Point mutations in an antibody Fv directed at archaeal elongation factor 1-beta

The target was elongation factor 1-beta from Archaea: MELNLAVNMRIMPEGVETDLNEIKEKLNGIVEKYGKVNSADAKPIAFGLKALEVVVLLNDKKGGTDEIQAEISKIFGVGEVDVTGMTLI

The starting Fv, with heavy (HC) and light (LC) chains each numbered sequentially, was: VH: QVQLVQSGAEVKKPGSSVKVSCKASGYFSKKYFLSWVRQAPGQGLEWIGGIKEKSGKANYNAKFQGRVTITVDKSTTTAYMELSSLRSEDTAVYFCARVGQSEDNGPSVVWGQGTTVTVSS VL: DIQMTQSPSSLSASVGDRVTITCKASQSISNNLAWYQQKPGKAPKFLIYAASSRASGVPDRFSGSGSGTDFTLTISSLQPEDFATYFCQQFDSTPLTFGQGTKLEIK

Predicted structure:
């Protein structure tokens, strides 16, 4: 199956004390049903808050974006998951 | 747009306490961390402490430890900062600032309008 | 505590000028740096986060760069509304600390 769609997601934690590495470790198990995690990096915002910026690779005809977003939102410590962009590659 | 509205100006005597409120108004999708920052006349910004809005856990600049209490009332979406044993050098504008996510999906820091506290002997 | 030192403390410039303000941290803070704009009698306004990312609604003429200890805010073509005081802030460790500010004045 060709992975031809890059989906950018921003994962906002529930709070400043959330361990983003624990969230990061659970991404592969969710995404591998649909595609691949290309990258996942913490980005500092302000006053100690950080977010995870994630790129997943999917097939544009099979999809999976909504399912991934919903499953990531169920991870302990996740506050919000936003899709910030999509690019055919 | 979210606004943070702070309580009015205060004039206090040395040795007394002040309690400043900060209430969110307007639409607000997420709450994370609310800080208190002060600015003495003609000077820069000084972080006092902050509170994790969901857990209610506060942390403080050691300079103010023992004199400051930061709390949140979740039912009214209002944060408070109480500073005790006031001195003349506590004269400043006190700001609340909230880090979160804006309506257009960008990270944001929203500031209150400031509360002037004057400590006069 | 991490000391943040801004340069210059004040700067005079004309509308249309390119200006650069620097901020040095006393130890590495990676990219845990924000910039704020403050006009007289007003609260600070969120400008830049993660050293180089513009906050929502911030014009393209504002850009940030740097990592580690040396950081720069650049305004590529000054507008009348840009005359203000600019502060950097580190949030790598507590206590959170601000630079002393750079006042940008009309020439």
């Amino acid at each position: 199956m060709e992975l031809n769609l890059a989906v950018n997601m921003r994962i906002m934690p529930e709070g400043v004390e959330t361990d983003l590495n624990e969230i990061k470790e659970k991404l592969n198990g969710i995404v591998e049903k649909y595609g691949k995690v290309n990258s996942a990096d913490a980005k500092p915002i302000a006053f100690g808050l950080k977010a995870l910026e994630v790129v997943v690779l999917l097939n544009d005809k099979k999809g999976g974006t909504d399912e991934i977003q919903a499953e990531i939102s169920k991870i302990f410590g996740v506050g919000e998951v936003d899709v910030t962009g999509m690019t055919l590659i | 747009q979210v606004q943070l509205v702070q309580s009015g100006a205060e004039v206090k005597k040395p040795g007394s306490s002040v309690k400043v409120s900060c209430k969110a108004s307007g639409y607000f999708s997420k709450k994370y961390f609310l800080s208190w920052v002060r600015q003495a006349p003609g000077q820069g910004l000084e972080w006092i402490g902050g509170i994790k809005e969901k857990s209610g856990k506060a942390n403080y600049n050691a300079k103010f430890q023992g004199r400051v209490t930061i709390t949140v009332d979740k039912s009214t979406t209002t944060a408070y900062m109480e500073l005790s044993s006031l001195r003349s050098e506590d004269t400043a504008v006190y700001f609340c600032a909230r880090v979160g996510q804006s309506e257009d999906n960008g990270p944001s820091v929203v500031w209150g309008q400031g509360t002037t506290v004057t400590v006069s002997s | 505590d991490i000391q943040m030192t801004q340069s210059p403390s004040s700067l005079s410039a004309s509308v249309g000028d390119r200006v650069t303000i620097t901020c040095k941290a006393s130890q590495s803070i990676s990219n845990n740096l924000a910039w704020y704009q403050q006009k007289p009698g007003k609260a600070p306004k969120f400008l830049i986060y993660a050293a180089s990312s513009r906050a929502s609604g911030v014009p393209d003429r504002f850009s940030g760069s740097g990592s580690g200890t040396d950081f720069t805010l650049t305004i590529s073509s000054l507008q009348p509304e840009d005359f203000a005081t600019y502060f950097c802030q580190q949030f790598d460790s507590t206590p959170l600390t601000f630079g002393q500010g750079t006042k940008l004045e009309i020439k």

All structures and effects on binding described here were computed, and none was measured.

(1) The first candidate carried HC V99Q, replacing a CDR-H3 valine that lay against target Ala46, Phe47 and Leu49. In brief, the prediction was far worse than for the starting design, which remained the baseline. The candidate could not be placed reliably on the target. A longer, polar side chain was probably ill suited to this hydrophobic patch, where a buried amide would find few hydrogen-bonding partners.

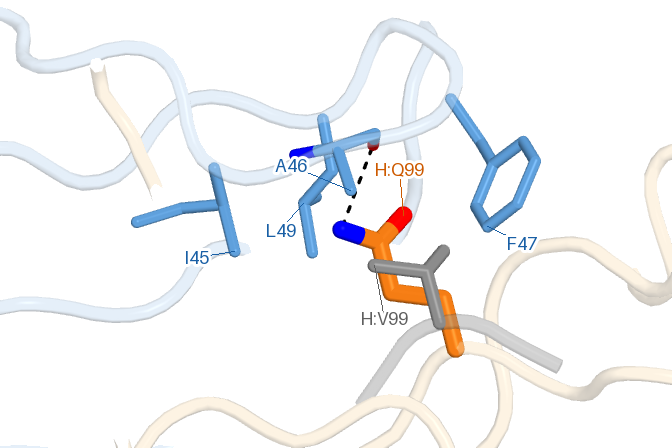
HC V99Q is shown with the old side chain in gray, the new one in orange, and target Ile45, Ala46, Phe47 and Leu49 in blue. Dashes in these pictures mark polar contacts in a single prediction; the text goes by what most predictions agree on, which may be fewer bonds.

(2) LC Y49W exchanged a framework tyrosine that touched target Lys43 and Ile45. Scoring placed its predicted binding below the baseline. No dependable model of the complex emerged, although the larger indole may have been difficult to fit against this target strand.

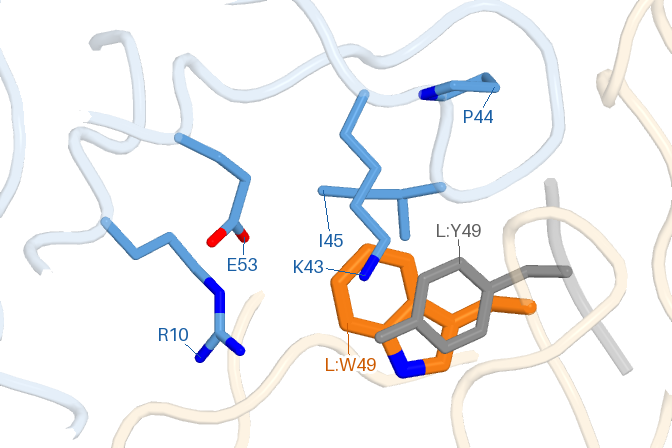
LC Y49W is shown near target Lys43, Pro44 and Ile45.

(3) LC Y49D put a short, acidic residue in place of the same tyrosine beside target Lys43 and Ile45. In the model, this candidate seemed to bind about as strongly as the baseline, and it was not carried forward. The binder shifted, and the aspartate met target Pro44. HC Lys30 gained a salt bridge to target Asp82, while HC Val37 and Lys52 reached target Phe47 and Glu14, respectively. Contacts were lost between HC Tyr32 and target Leu49, HC Val99 and target Ala46, and LC Asn31 and target Pro44. These gains and losses plausibly cancelled.

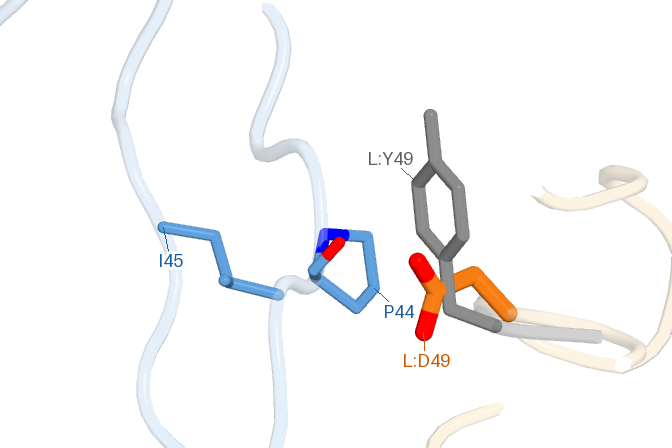
LC Y49D is shown with target Pro44 and Ile45, the old binder superimposed on the new pose.

(4) LC Y49R offered arginine where the tyrosine had met target Lys43 and Ile45. Under this mutation, predicted affinity moved downward. The binding geometry was uncertain, but a long, positive side chain could have been both crowded and repelled by target Lys43.

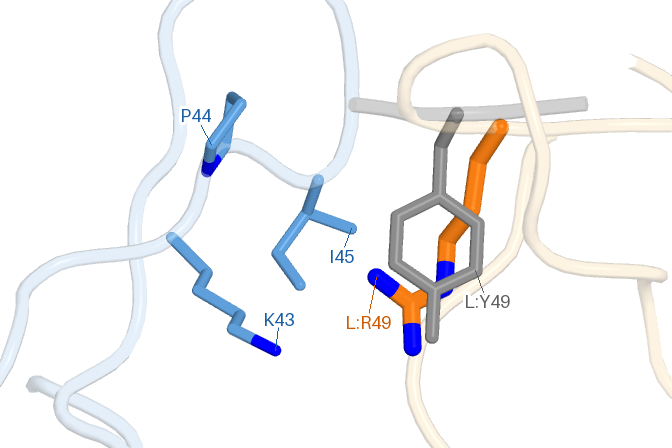
LC Y49R is shown beside target Lys43, Pro44 and Ile45.

(5) HC F33I altered a CDR-H1 phenylalanine that rested on target Phe47. In a word, the predicted result was better, and this candidate became the baseline. The isoleucine contacted target Val16 instead. A smaller, branched hydrophobic residue may have fitted more comfortably than a ring between the two target loops bearing these residues.

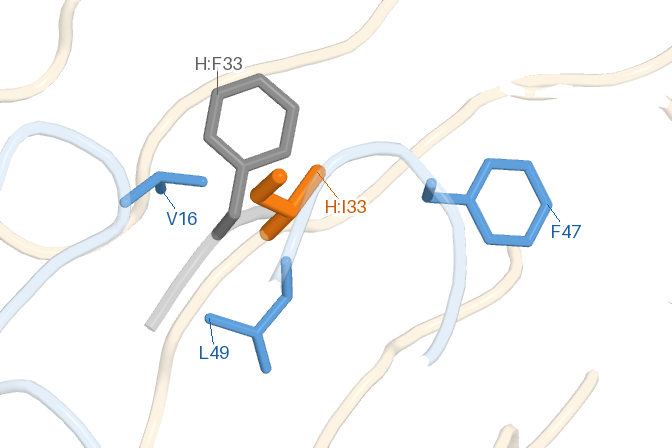
HC F33I is shown with target Val16, Phe47 and Leu49.

(6) HC K52F replaced a CDR-H2 lysine that lay along target Val16 and Glu17. Computed binding came out level with the baseline, and the lysine was kept. The phenylalanine covered target Glu14, Gly15, Val16 and Leu49, and HC Lys30 formed a salt bridge with target Asp82. The broader contact brought no predicted benefit, perhaps because accommodating a rigid ring carried a cost of its own.

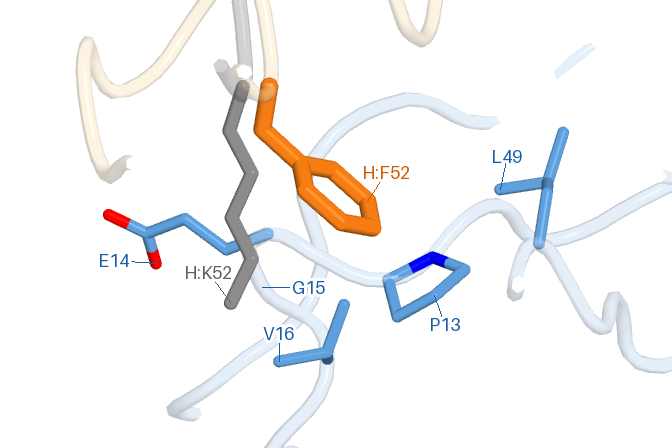
HC K52F is shown with target Glu14, Gly15, Val16 and Leu49, the old binder overlaid on the new pose.

(7) LC L96V shortened a CDR-L3 leucine in contact with target Phe47. This candidate appeared in the model to bind more strongly, and it became the baseline, now carrying HC F33I + LC L96V. The valine still touched target Phe47. LC Ala50 gained a backbone-to-backbone hydrogen bond with target Pro44, and HC Gln101 gained contact with target Met12 and a hydrogen bond to target Glu80, although LC Phe46 left target Ala46. The smaller side chain presumably let the target settle more closely against the Fv.

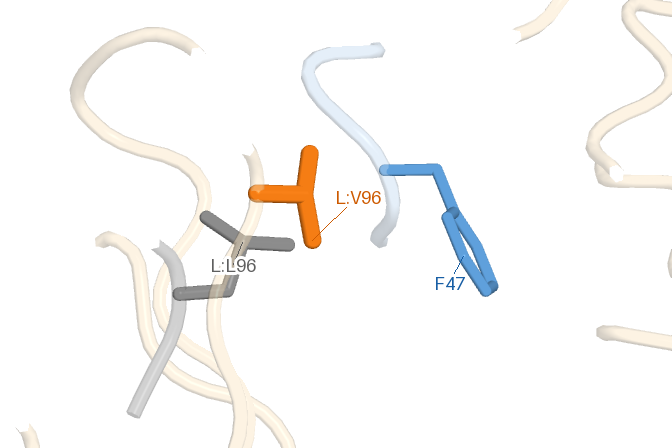
LC L96V is shown next to target Phe47.

(8) HC S35F introduced a ring at a CDR-H1 serine that also bordered target Phe47. The prediction was best summarized as neutral, leaving the baseline unchanged. The phenylalanine kept that contact, but HC Val109 lost its own with target Phe47. HC Lys52 formed a salt bridge with target Glu17, and HC Gln101 traded its hydrogen bond to target Glu80 for packing against target Arg10 and Asp82. The added bulk seemed merely to redistribute contacts.

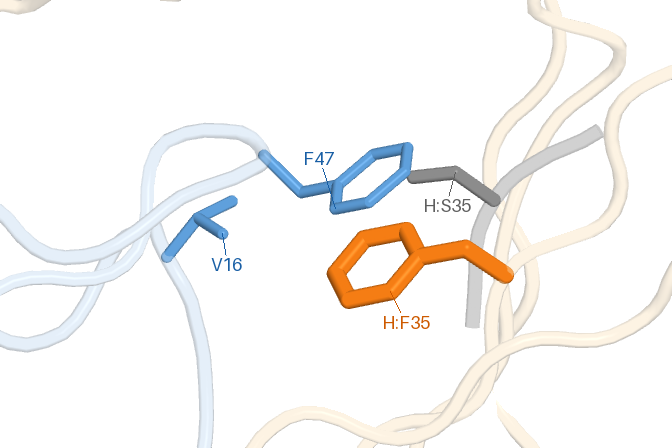
HC S35F is shown with target Val16 and Phe47.

(9) HC S35L substituted leucine for the same serine beside target Phe47. Scoring put its predicted affinity on a par with the baseline, so the serine stayed. The leucine touched target Phe47, HC Gln101 reached target Arg10, and LC Phe46 regained target Ala46. However, HC Ile33, Ala97 and Val99 parted from target Val16, Phe47 and Ala46, respectively. Again, a larger residue apparently fitted at the expense of its neighbors.

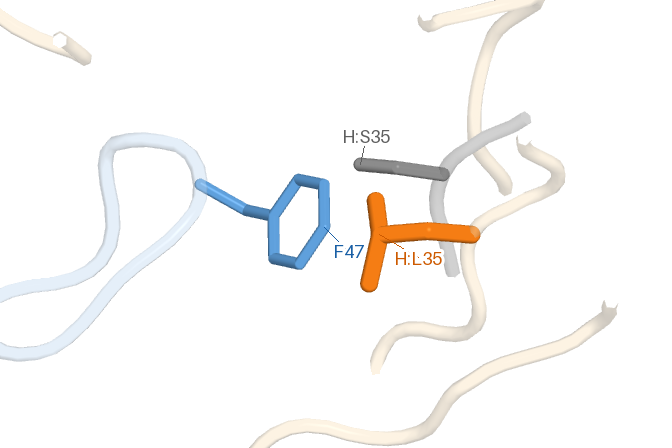
HC S35L is shown alongside target Phe47.

(10) LC A50L enlarged the CDR-L2 alanine that sat against target Lys43 and Pro44 and shared a backbone hydrogen bond with the proline. According to the prediction, this candidate bound far less strongly than the baseline. No trustworthy pose was obtained. With the two backbones so close, there was probably too little room for leucine.

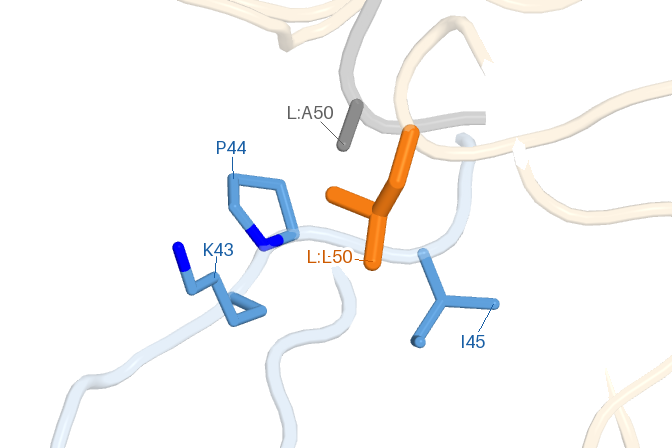
LC A50L is shown with target Lys43, Pro44 and Ile45.

(11) HC Q101T changed a CDR-H3 glutamine that touched target Met12 and formed hydrogen bonds with target Glu80 and Asp82. With this mutation, expected affinity hardly moved, and the glutamine was retained. Threonine preserved the contact with target Met12 but neither hydrogen bond. Those bonds may have contributed little, as is common where water competes for polar groups.

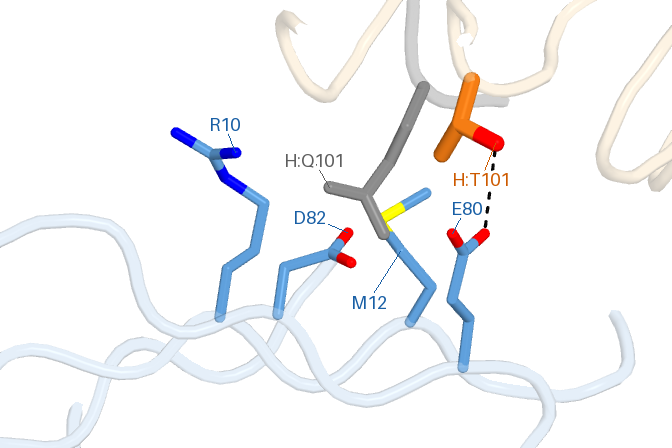
HC Q101T is shown among target Arg10, Met12, Glu80 and Asp82.

(12) LC A50V replaced the alanine adjoining target Lys43 and Pro44 with valine. Put briefly, the computed outcome was far worse than the baseline. The complex was too uncertain for contacts to be assigned. Branching so near the main chain may have obstructed the backbone hydrogen bond to target Pro44.

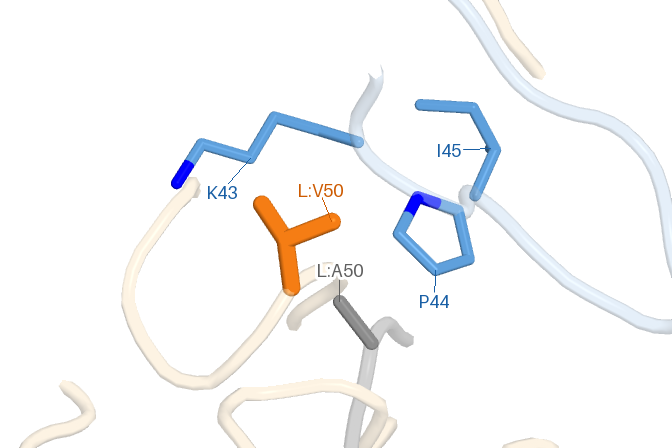
LC A50V is shown near target Lys43, Pro44 and Ile45.

(13) HC Q101F placed an aromatic residue where glutamine had engaged target Met12, Glu80 and Asp82. Its computed binding ranked below the baseline. The ring lay against target Arg10, Met12 and Ile45, and HC Lys30 gained a salt bridge to target Asp82. Along with the glutamine's hydrogen bonds, however, the candidate lost the salt bridge from HC Lys54 to target Glu14 and the contacts of HC Ile33 with target Val16 and HC Pro107 with target Arg10. Since threonine had shed the same hydrogen bonds without penalty, disruption by the bulky ring was the likelier cause.

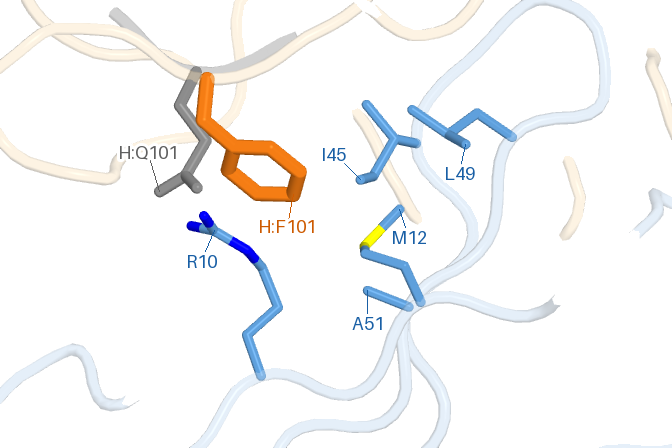
HC Q101F is shown with target Arg10, Met12 and Ile45, the old binder superimposed on the new pose.

(14) LC A50E introduced a negative charge at the alanine facing target Lys43 and Pro44. The modelled candidate seemed to bind less strongly than the baseline. Glutamate kept both contacts and the backbone hydrogen bond, and added a salt bridge to target Lys43. Meanwhile, hydrogen bonds from LC Ser53 to that lysine and from HC Gln101 to target Glu80 disappeared. The charge pairing may have softened the cost of a larger residue without fully repaying it.

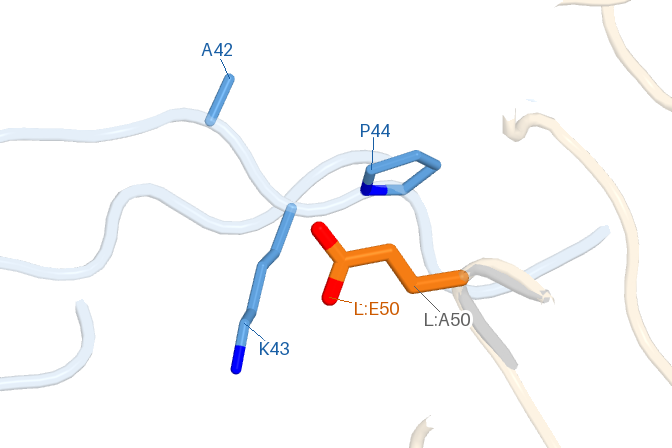
LC A50E is shown beside target Ala42, Lys43 and Pro44.

(15) HC K52I replaced the CDR-H2 lysine, which in the current baseline touched only target Gly15. Under this mutation, predicted affinity moved upward, and the candidate became the baseline. Isoleucine spanned target Gly15, Val16 and Glu17, and HC Ile33 gained contact with target Phe47, while HC Gln101 lost its hydrogen bond to target Glu80. A compact aliphatic residue probably matched this target loop better than lysine or phenylalanine, although the latter had been assessed on an earlier baseline.

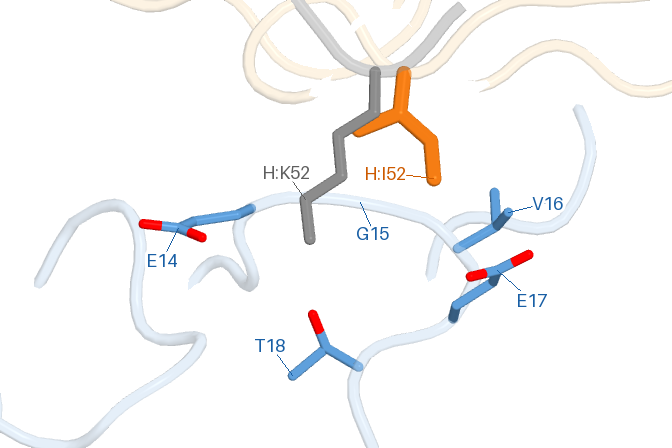
HC K52I is shown with target Glu14, Gly15, Val16, Glu17 and Thr18.

The best design overall, HC F33I + HC K52I + LC L96V, had a confidently modelled interface and was predicted to bind far better than the start: VH: QVQLVQSGAEVKKPGSSVKVSCKASGYFSKKYILSWVRQAPGQGLEWIGGIIEKSGKANYNAKFQGRVTITVDKSTTTAYMELSSLRSEDTAVYFCARVGQSEDNGPSVVWGQGTTVTVSS VL: DIQMTQSPSSLSASVGDRVTITCKASQSISNNLAWYQQKPGKAPKFLIYAASSRASGVPDRFSGSGSGTDFTLTISSLQPEDFATYFCQQFDSTPVTFGQGTKLEIK

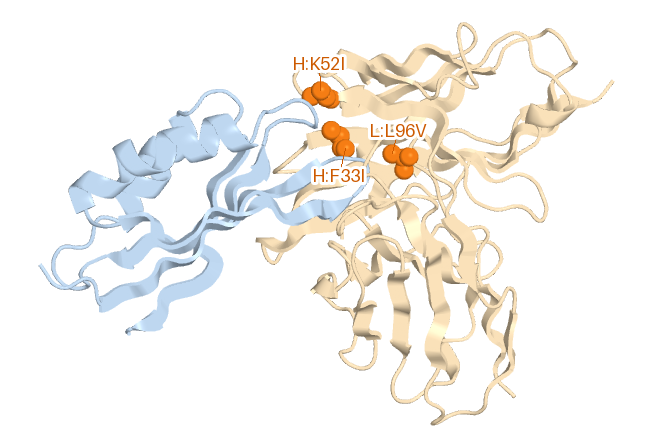
The whole final complex is shown with the target in pale blue, the binder in pale orange, and the side chains that differ from the start as orange spheres.

Taken together, the predictions favored a largely hydrophobic pocket around target Phe47, lined by HC Ile33, Ser35, Val37, Trp47, Ala97, Val99, Val109 and Trp111 and by LC Gln89, Phe91, Val96 and Phe98. Compact, branched side chains suited this pocket and the adjacent target loop around Val16: isoleucine at HC 33 and 52, and valine at HC 99 and LC 96. Enlarging HC Ser35 brought no predicted gain.

Along the target strand from Lys43 to Ile45, the predictions favored a small alanine at LC 50, with its backbone bonded to target Pro44, and accepted tyrosine or aspartate at LC 49. Near target Met12, either glutamine or threonine served at HC 101. HC Lys54 and Lys57 supplied salt bridges to target Glu14 and Glu17 in the final model, though neither was varied. The changes to avoid, by these predictions, were a polar glutamine at HC 99, a bulky ring at HC 101, tryptophan or arginine at LC 49, and enlargement of LC Ala50, even when it offered a salt bridge.